Interviewer: How does an antibody grip a surface where acidic side chains and exposed backbone lie beside small greasy patches? That is the problem posed by this heavy-metal-associated domain-containing protein from Eubacteriales.

The target is: MNQVHYNVSGLINNPVKTQVKNVLEEIDGVQKVNIDLGRSTVEVHYNDPADDCSIRNAIEHVGCKVND

The starting Fv is: VH: EVKLQESGPGLVAPSQSLSITCTVSGFDIKYKRINWVRQPPGKGLEWLGMIDSDDEKIYNSALKSRLSISKDNSKSQVFLKMNSLQTDDTARYYCARRHFPPGGTWGAYWGQGTSVTVSS VL: DIELTQSPASLAVSLGQRATISCRASKSVKLINSNLLFWYQQKPGQPPKLLIYLGSKRASGVPDRFWGSGSGTDFTLNIHPVEEEDAATYYCQHSLQNIRTFGAGTKLEIK

In silico complex, binder last:
Amino acid sequence: MNQVHYNVSGLINNPVKTQVKNVLEEIDGVQKVNIDLGRSTVEVHYNDPADDCSIRNAIEHVGCKVND
Amino acid sequence: EVKLQESGPGLVAPSQSLSITCTVSGFDIKYKRINWVRQPPGKGLEWLGMIDSDDEKIYNSALKSRLSISKDNSKSQVFLKMNSLQTDDTARYYCARRHFPPGGTWGAYWGQGTSVTVSS
Amino acid sequence: DIELTQSPASLAVSLGQRATISCRASKSVKLINSNLLFWYQQKPGQPPKLLIYLGSKRASGVPDRFWGSGSGTDFTLNIHPVEEEDAATYYCQHSLQNIRTFGAGTKLEIK
Repeated sequence: MNQVHYNVSGLINNPVKTQVKNVLEEIDGVQKVNIDLGRSTVEVHYNDPADDCSIRNAIEHVGCKVND
Repeated sequence: EVKLQESGPGLVAPSQSLSITCTVSGFDIKYKRINWVRQPPGKGLEWLGMIDSDDEKIYNSALKSRLSISKDNSKSQVFLKMNSLQTDDTARYYCARRHFPPGGTWGAYWGQGTSVTVSS
Repeated sequence: DIELTQSPASLAVSLGQRATISCRASKSVKLINSNLLFWYQQKPGQPPKLLIYLGSKRASGVPDRFWGSGSGTDFTLNIHPVEEEDAATYYCQHSLQNIRTFGAGTKLEIK
């Protein structure tokens, strides 16, 4: 079980939160997605075949930006 | 490898209830969202609703009062129930999921659908 | 709710020519910088197959003769060159707010 925590800009409202959750849950291997609008964070728990790159790419496909 | 298979009653009388089961293999429905879609003969696709990993459900607003979606993660099954059937509920019923393989491009998995006829 | 209007309802195209299918949304399906619009192909007797996601990106296994374009409210699916296996009905679909609305479909026939 792997886990990532991202600071994400663009998490401005519930519609965006909903879309980020949707995209991440469609990734093979992603198991749990926690999104905190107030803190602008996304937490993802995952196994193979999911990885950090695919999770980050999916967040950015929505139009958000992962800050590290 | 990934398979979604719908099973239902085939023929149902008007005013009765429809129950359809989507049986899944190749992924764990506990962590994924599953959509239900129907298609009347010779007509277009109509989304019915979905259930997600948190057991949250969203339904087509026009049908919401008659629909119920549930699942049993241990059996890898998703259930669609529709009450008060009418003849215009005759359709092929599908369960479906979009997927995003790591390093790849997006795709979708659909079952073959199960035909339901609502007739006296 | 957002309505999707496809045009034409049907078209017949010669092998090797271009097919162009339009989808217009009653309200923008763009969230931030992403168009939440999808194109599906359905051949007779088969379930739908995802062709295009997020307005313009090809799904797994889809040849590059299929491409999507457009943004916001106006979207186009192009097929060039058209091949015999492309005879099917094509649907646009949006996924804004966890709602999935399909267009009425466009039937493509090969002359």

Designer: All the structures and binding outcomes here are computed, and none is measured. Numbering runs sequentially along each chain. HC and LC mark the antibody's heavy and light chains, and residues without a prefix belong to the target.

Interviewer: Take HC P101Y with LC L54T. The proline grazes D28, and the leucine rests against H61.

Designer: Predicted binding is about the same, so the start remains the working design. The tyrosine finds no steady partner and the threonine only brushes H61. New contacts, including one from the HC G104 backbone to H61, may offset the losses.

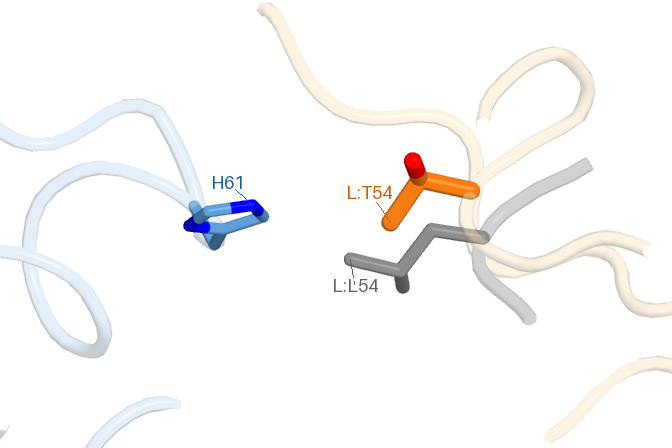
LC L54T is shown near H61, with the old side chain gray, the new one orange and target residues blue. These views use one predicted model apiece and draw its polar contacts as dashes; a bond that most other predictions lack is treated as absent in the text.

Interviewer: What about HC Y31Q, HC P102L and LC S34Y? HC Y31 lies against Q31, and the proline against P49 and A50. The serine touches V62 and hydrogen bonds to the backbone there and at H61.

Designer: This is a poorer predicted binder, and it is dropped. Its placement on the target is too uncertain to read contacts from or to blame one mutation.

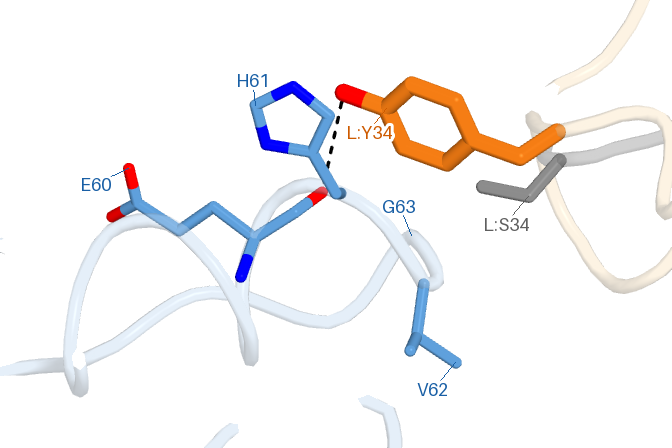
LC S34Y is shown with E60, H61, V62 and G63.

Interviewer: Consider HC Y31P, HC D52S and HC H99F. Besides the tyrosine's contact with Q31, these involve an aspartate that pairs with K21 near E25, and a histidine skimming E26 and D28.

Designer: Again we get a poorer predicted binder with no reliable docking, so the start stays. Losing the K21 salt bridge could matter, but that is a guess.

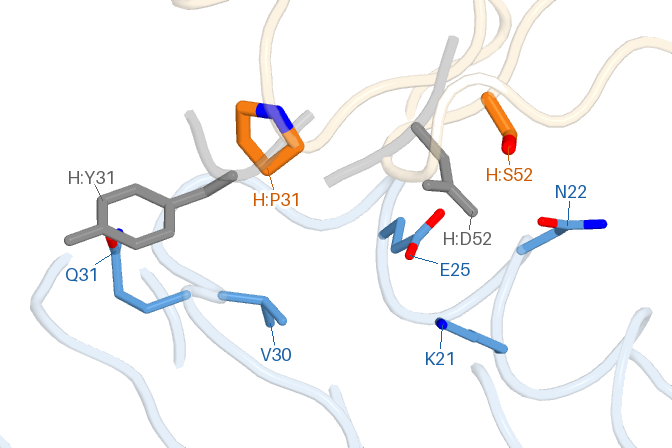
HC Y31P and HC D52S are shown with K21, N22, E25, V30 and Q31.

Interviewer: And LC I32L alone? The isoleucine, in CDR-L1, sits against V16 and G63.

Designer: It is a better predicted binder and becomes the working design. Leucine keeps both contacts and reaches I12. Branching farther from the backbone probably fits this hydrophobic patch better, even though LC S34 loses its bond to V62.

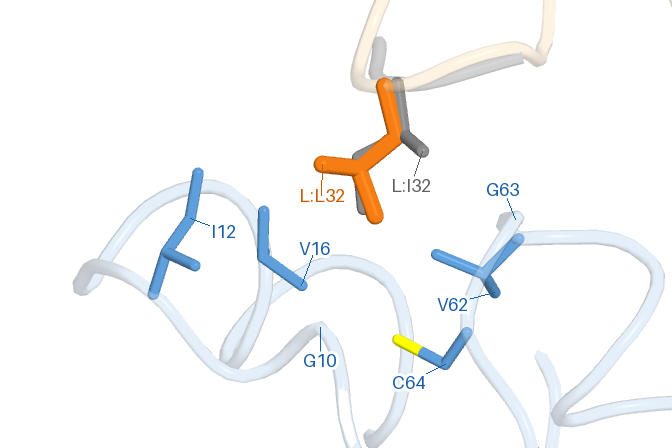
LC I32L is shown among G10, I12, V16, V62, G63 and C64.

Interviewer: How about HC D54Q with HC W106R? The aspartate pairs with K21 close to E25, and the tryptophan covers V23 and E26.

Designer: The prediction hardly moves, and neither is kept. Glutamine still hydrogen bonds to K21, while arginine has no lasting contact. HC F100 picks up V23 and E26, perhaps standing in for the tryptophan.

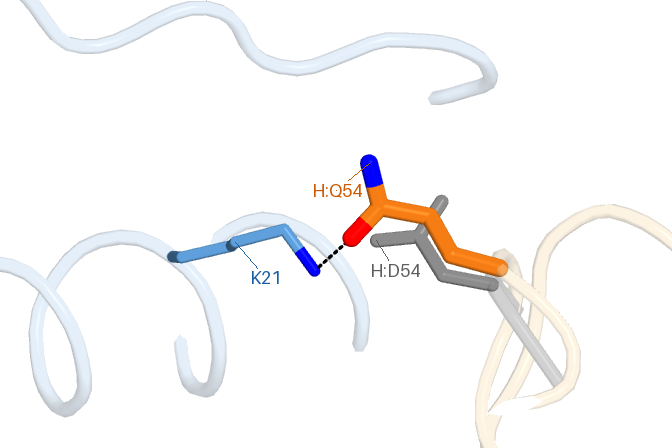
HC D54Q is shown beside K21.

Interviewer: Then comes HC R33I with LC S95D. The arginine hydrogen bonds to N22 and forms a salt bridge with E25, while the serine is just within reach of Q19.

Designer: The pair gives a better predicted binder, and both carry forward. Isoleucine lies against N22 and E25, and LC D95 gains a backbone hydrogen bond with Q19. An exposed salt bridge competes with water, so nonpolar cover may serve as well, though either mutation could account for the gain.

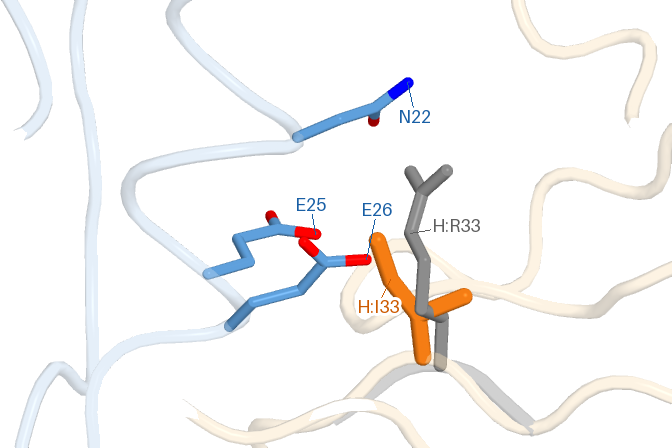
HC R33I is shown with N22, E25 and E26.

Interviewer: Suppose we add HC K32Q, HC I33P and LC L36R. The lysine bonds to the backbone of E25, I27 and V30, the isoleucine meets N22 and E25, and the leucine touches Q19.

Designer: That is a better predicted binder, and the new working design. Glutamine makes the same backbone bonds without a charge, and proline retains only E25. Arginine keeps Q19 and reaches the H61 backbone, while CDR-L3 adds bonds to Q19. That richer polar network may be the reason, but no mutation is isolated.

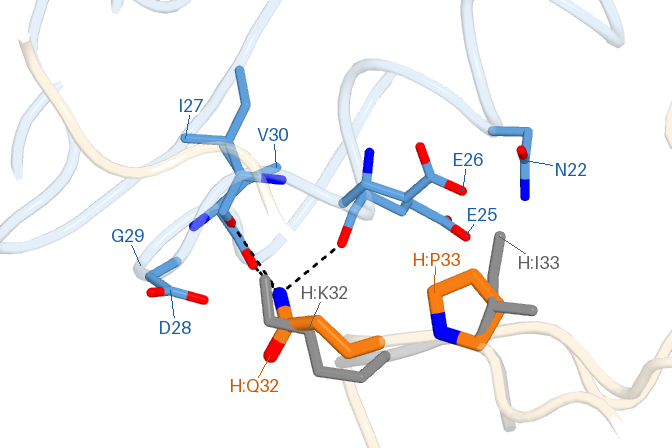
HC K32Q and HC I33P are shown with N22 and the stretch from E25 to V30.

Interviewer: What happens with HC Y31K and LC L54F? The tyrosine leans on Q31 and the leucine on H61.

Designer: The result is a far poorer predicted binder, so both are discarded. Lysine touches and hydrogen bonds to Q31, and phenylalanine still meets H61. However, bonds from HC Q32 to V30, LC R36 to H61 and LC N98 to Q19 disappear. The mutations may unsettle their neighbours.

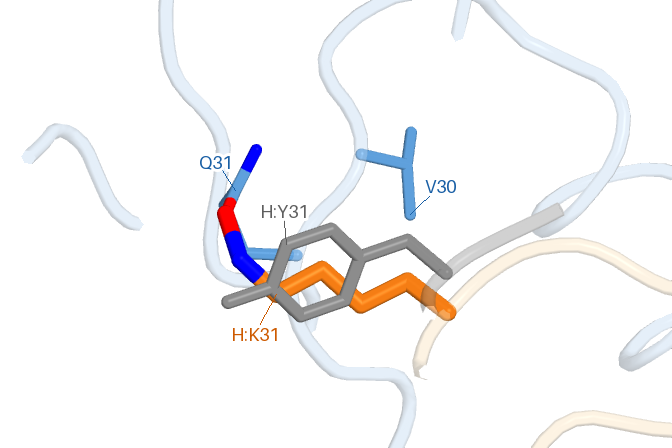
HC Y31K is shown with V30 and Q31.

Interviewer: And HC Y31N with LC D95G, changing the residue against Q31 and the one with a backbone bond to Q19?

Designer: This too is a far poorer predicted binder, and the working design stands. Asparagine touches V30 and bonds to Q31, but glycine nearly loses Q19, and HC Q32 lets go of E25. Glycine may loosen CDR-L3, or a small amide may be a poor substitute for a broad aromatic ring.

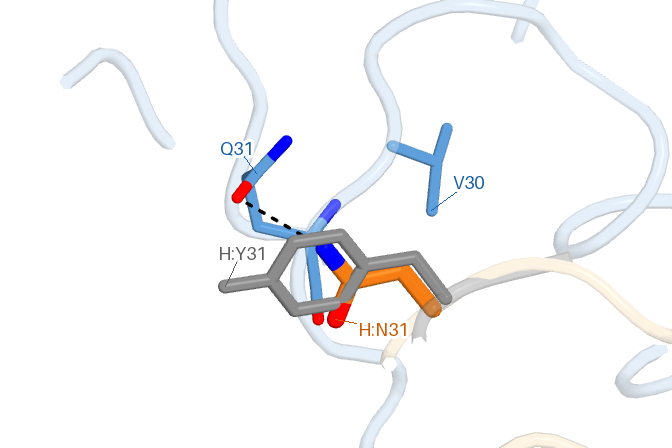
HC Y31N is shown with V30 and Q31.

Interviewer: What of LC N33D and LC S34V? The asparagine has no regular partner. The serine touches V62 and bonds to the H61 backbone.

Designer: Together they make a better predicted binder and are kept. Aspartate makes no steady contact either. Valine gives up the hydrogen bond but stays against V62, and framework residue LC Y53 now meets H61. Pairing valine with valine plausibly helps, although an indirect effect of the aspartate is possible.

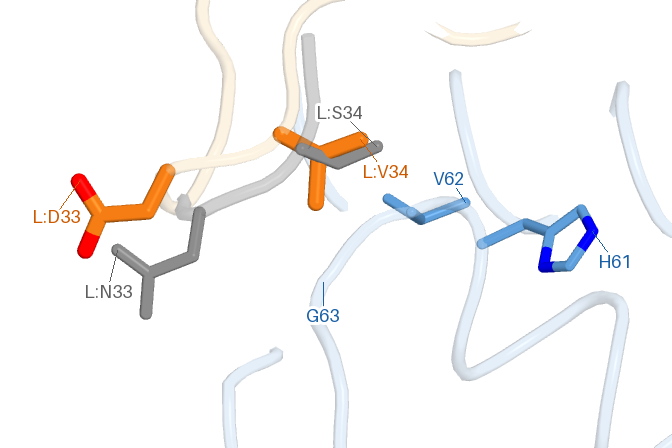
LC S34V and LC N33D are shown with H61, V62 and G63.

Interviewer: Take HC W106D with LC L32N. Here the tryptophan touches V23 and H61 and bonds to E26, while the leucine nestles among G10, I12, V16 and G63.

Designer: Predicted binding stays level, so the working design is unchanged. Aspartate has no stable contact, and HC F100 again takes up V23 and E26. Asparagine loses I12 but bonds to the backbone of G10, V62 and G63, apparently trading hydrophobic contact for polar contact.

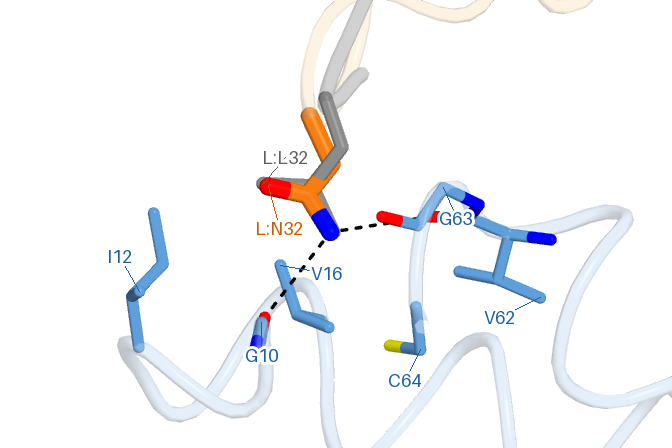
LC L32N is shown among G10, I12, V16, V62, G63 and C64.

Interviewer: How do HC G103Y, LC L32A and LC D95N fare? The glycine has no consistent contact, the leucine fills that same patch, and the aspartate has its backbone bond to Q19.

Designer: They yield a far poorer predicted binder and are set aside. Tyrosine bonds to D51 and asparagine preserves the Q19 bond, but alanine reaches only G63. It is probably too small to fill the patch or bond to its rim. CDR-H3 also loses contacts with E26, so the cause may be shared.

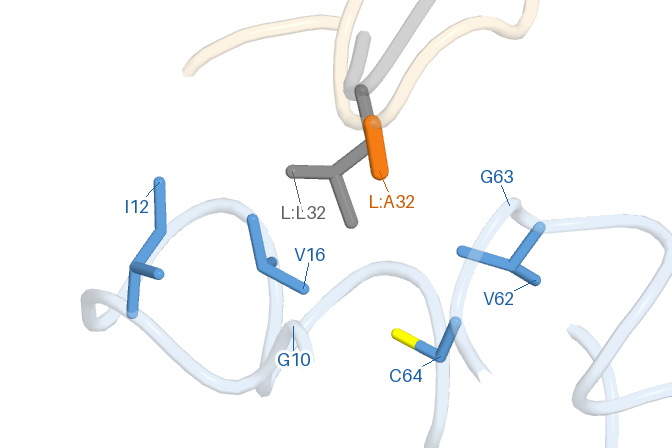
LC L32A is shown among G10, I12, V16, V62, G63 and C64.

Interviewer: Consider HC R97K, LC L31S and LC Y53K. The arginine pairs with D28 and bonds to the E26 backbone. The leucine touches V16 and Q19, and the tyrosine H61.

Designer: We get a far poorer predicted binder and keep none of them. HC K97 only grazes D28, the serine only brushes V62, and LC K53 has no steady partner. HC Q32 loses its backbone bonds too. Lysine seems unable to copy arginine's forked bonding, though the lost hydrophobic contacts could matter as much.

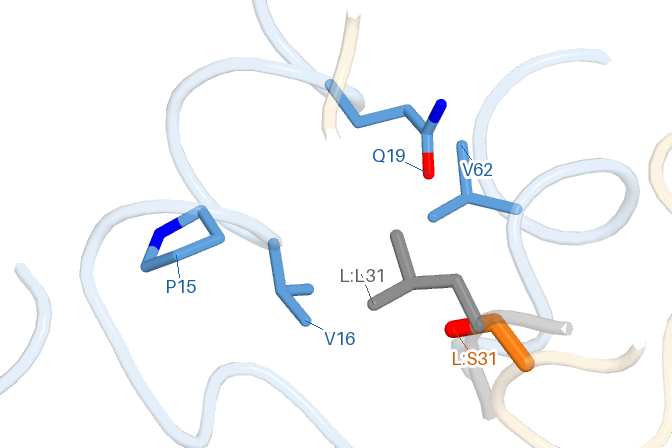
LC L31S is shown with P15, V16, Q19 and V62.

Interviewer: What about HC P33I with LC I99T? The proline rests on E25, and the LC isoleucine makes no lasting contact.

Designer: This one is a better predicted binder and takes over as the working design. The restored isoleucine covers N22 as well as E25, and HC S53 gains a backbone bond with E25, though HC Q32 loses E25 and V30. Threonine has no steady contact. Proline may therefore have been just a passenger earlier, but the threonine could contribute indirectly.

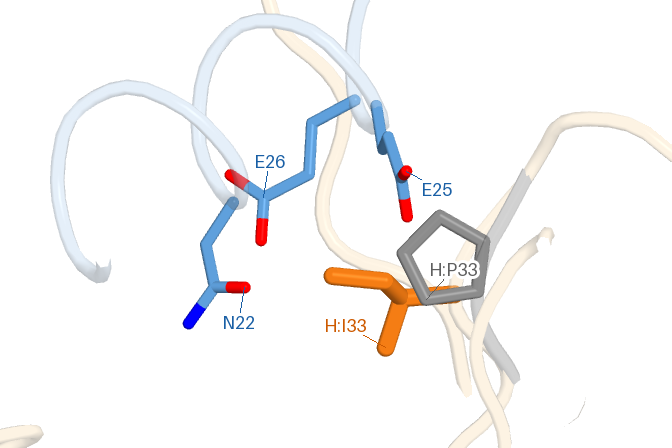
HC P33I is shown with N22, E25 and E26.

Interviewer: And HC I34V with HC H99K? The isoleucine has no regular target contact, and the histidine skims E26.

Designer: The prediction is essentially unchanged, so neither is adopted. Valine stays out of contact, and lysine merely brushes E26 and D28. A positive charge near these acids seems to add little without a firm pairing.

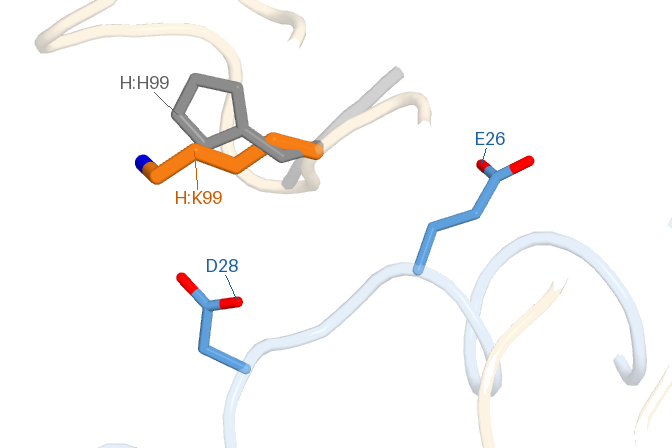
HC H99K is shown with E26 and D28.

Interviewer: Then HC Q32R with LC N98S? The glutamine bonds to the I27 backbone, while the asparagine touches T18 and bonds to N22.

Designer: It is a comparable predicted binder, and the working design stays. Arginine bonds to the backbone of E25, I27 and V30, while the shorter serine almost loses T18 and N22. The gain and loss may cancel.

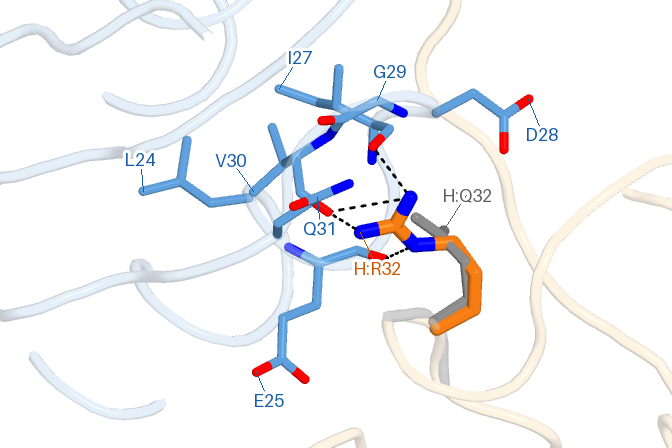
HC Q32R is shown with the stretch including L24, E25, I27, V30 and Q31.

Interviewer: Which design is best overall?

Designer: The one carrying HC K32Q and R33I, with LC I32L, N33D, S34V, L36R, S95D and I99T. It is a far better predicted binder than the start, and its interface is modelled with confidence.

Its sequence is: VH: EVKLQESGPGLVAPSQSLSITCTVSGFDIKYQIINWVRQPPGKGLEWLGMIDSDDEKIYNSALKSRLSISKDNSKSQVFLKMNSLQTDDTARYYCARRHFPPGGTWGAYWGQGTSVTVSS VL: DIELTQSPASLAVSLGQRATISCRASKSVKLLDVNRLFWYQQKPGQPPKLLIYLGSKRASGVPDRFWGSGSGTDFTLNIHPVEEEDAATYYCQHDLQNTRTFGAGTKLEIK

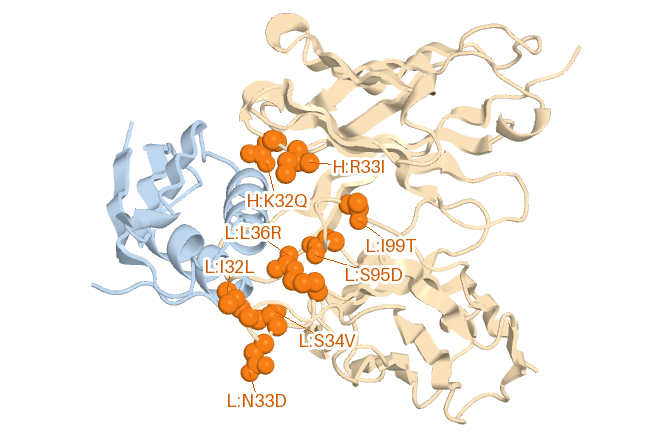
The final complex is shown with the target pale blue, the binder pale orange and side chains that differ from the start as orange spheres.

Interviewer: So what does this target want from a binder?

Designer: The predictions favor nonpolar side chains in CDR-L1: leucine at LC 31 against P15 and V16, leucine at LC 32 reaching I12, and valine at LC 34 against V62. LC L32 is the only gain isolated, and asparagine appears tolerated there. HC F100 spans V23, I27, A58 and H61, and HC I33 covers N22 and E25. HC W106 looks replaceable.

Around these, they favor matched polar partners: arginines at HC 97 for D28 and at HC 98 and LC 100 for E26, aspartates at HC 52 and 54 near K21, a long hydrogen bond donor at HC 32, and LC R36 and D95 at Q19.

They caution against shrinking LC L31 or L32, and against replacing HC Y31, HC R97 or LC D95, although those mutations always come with others. An extra hydrogen bond or charge is no promise of better predicted binding when neighbouring contacts are lost.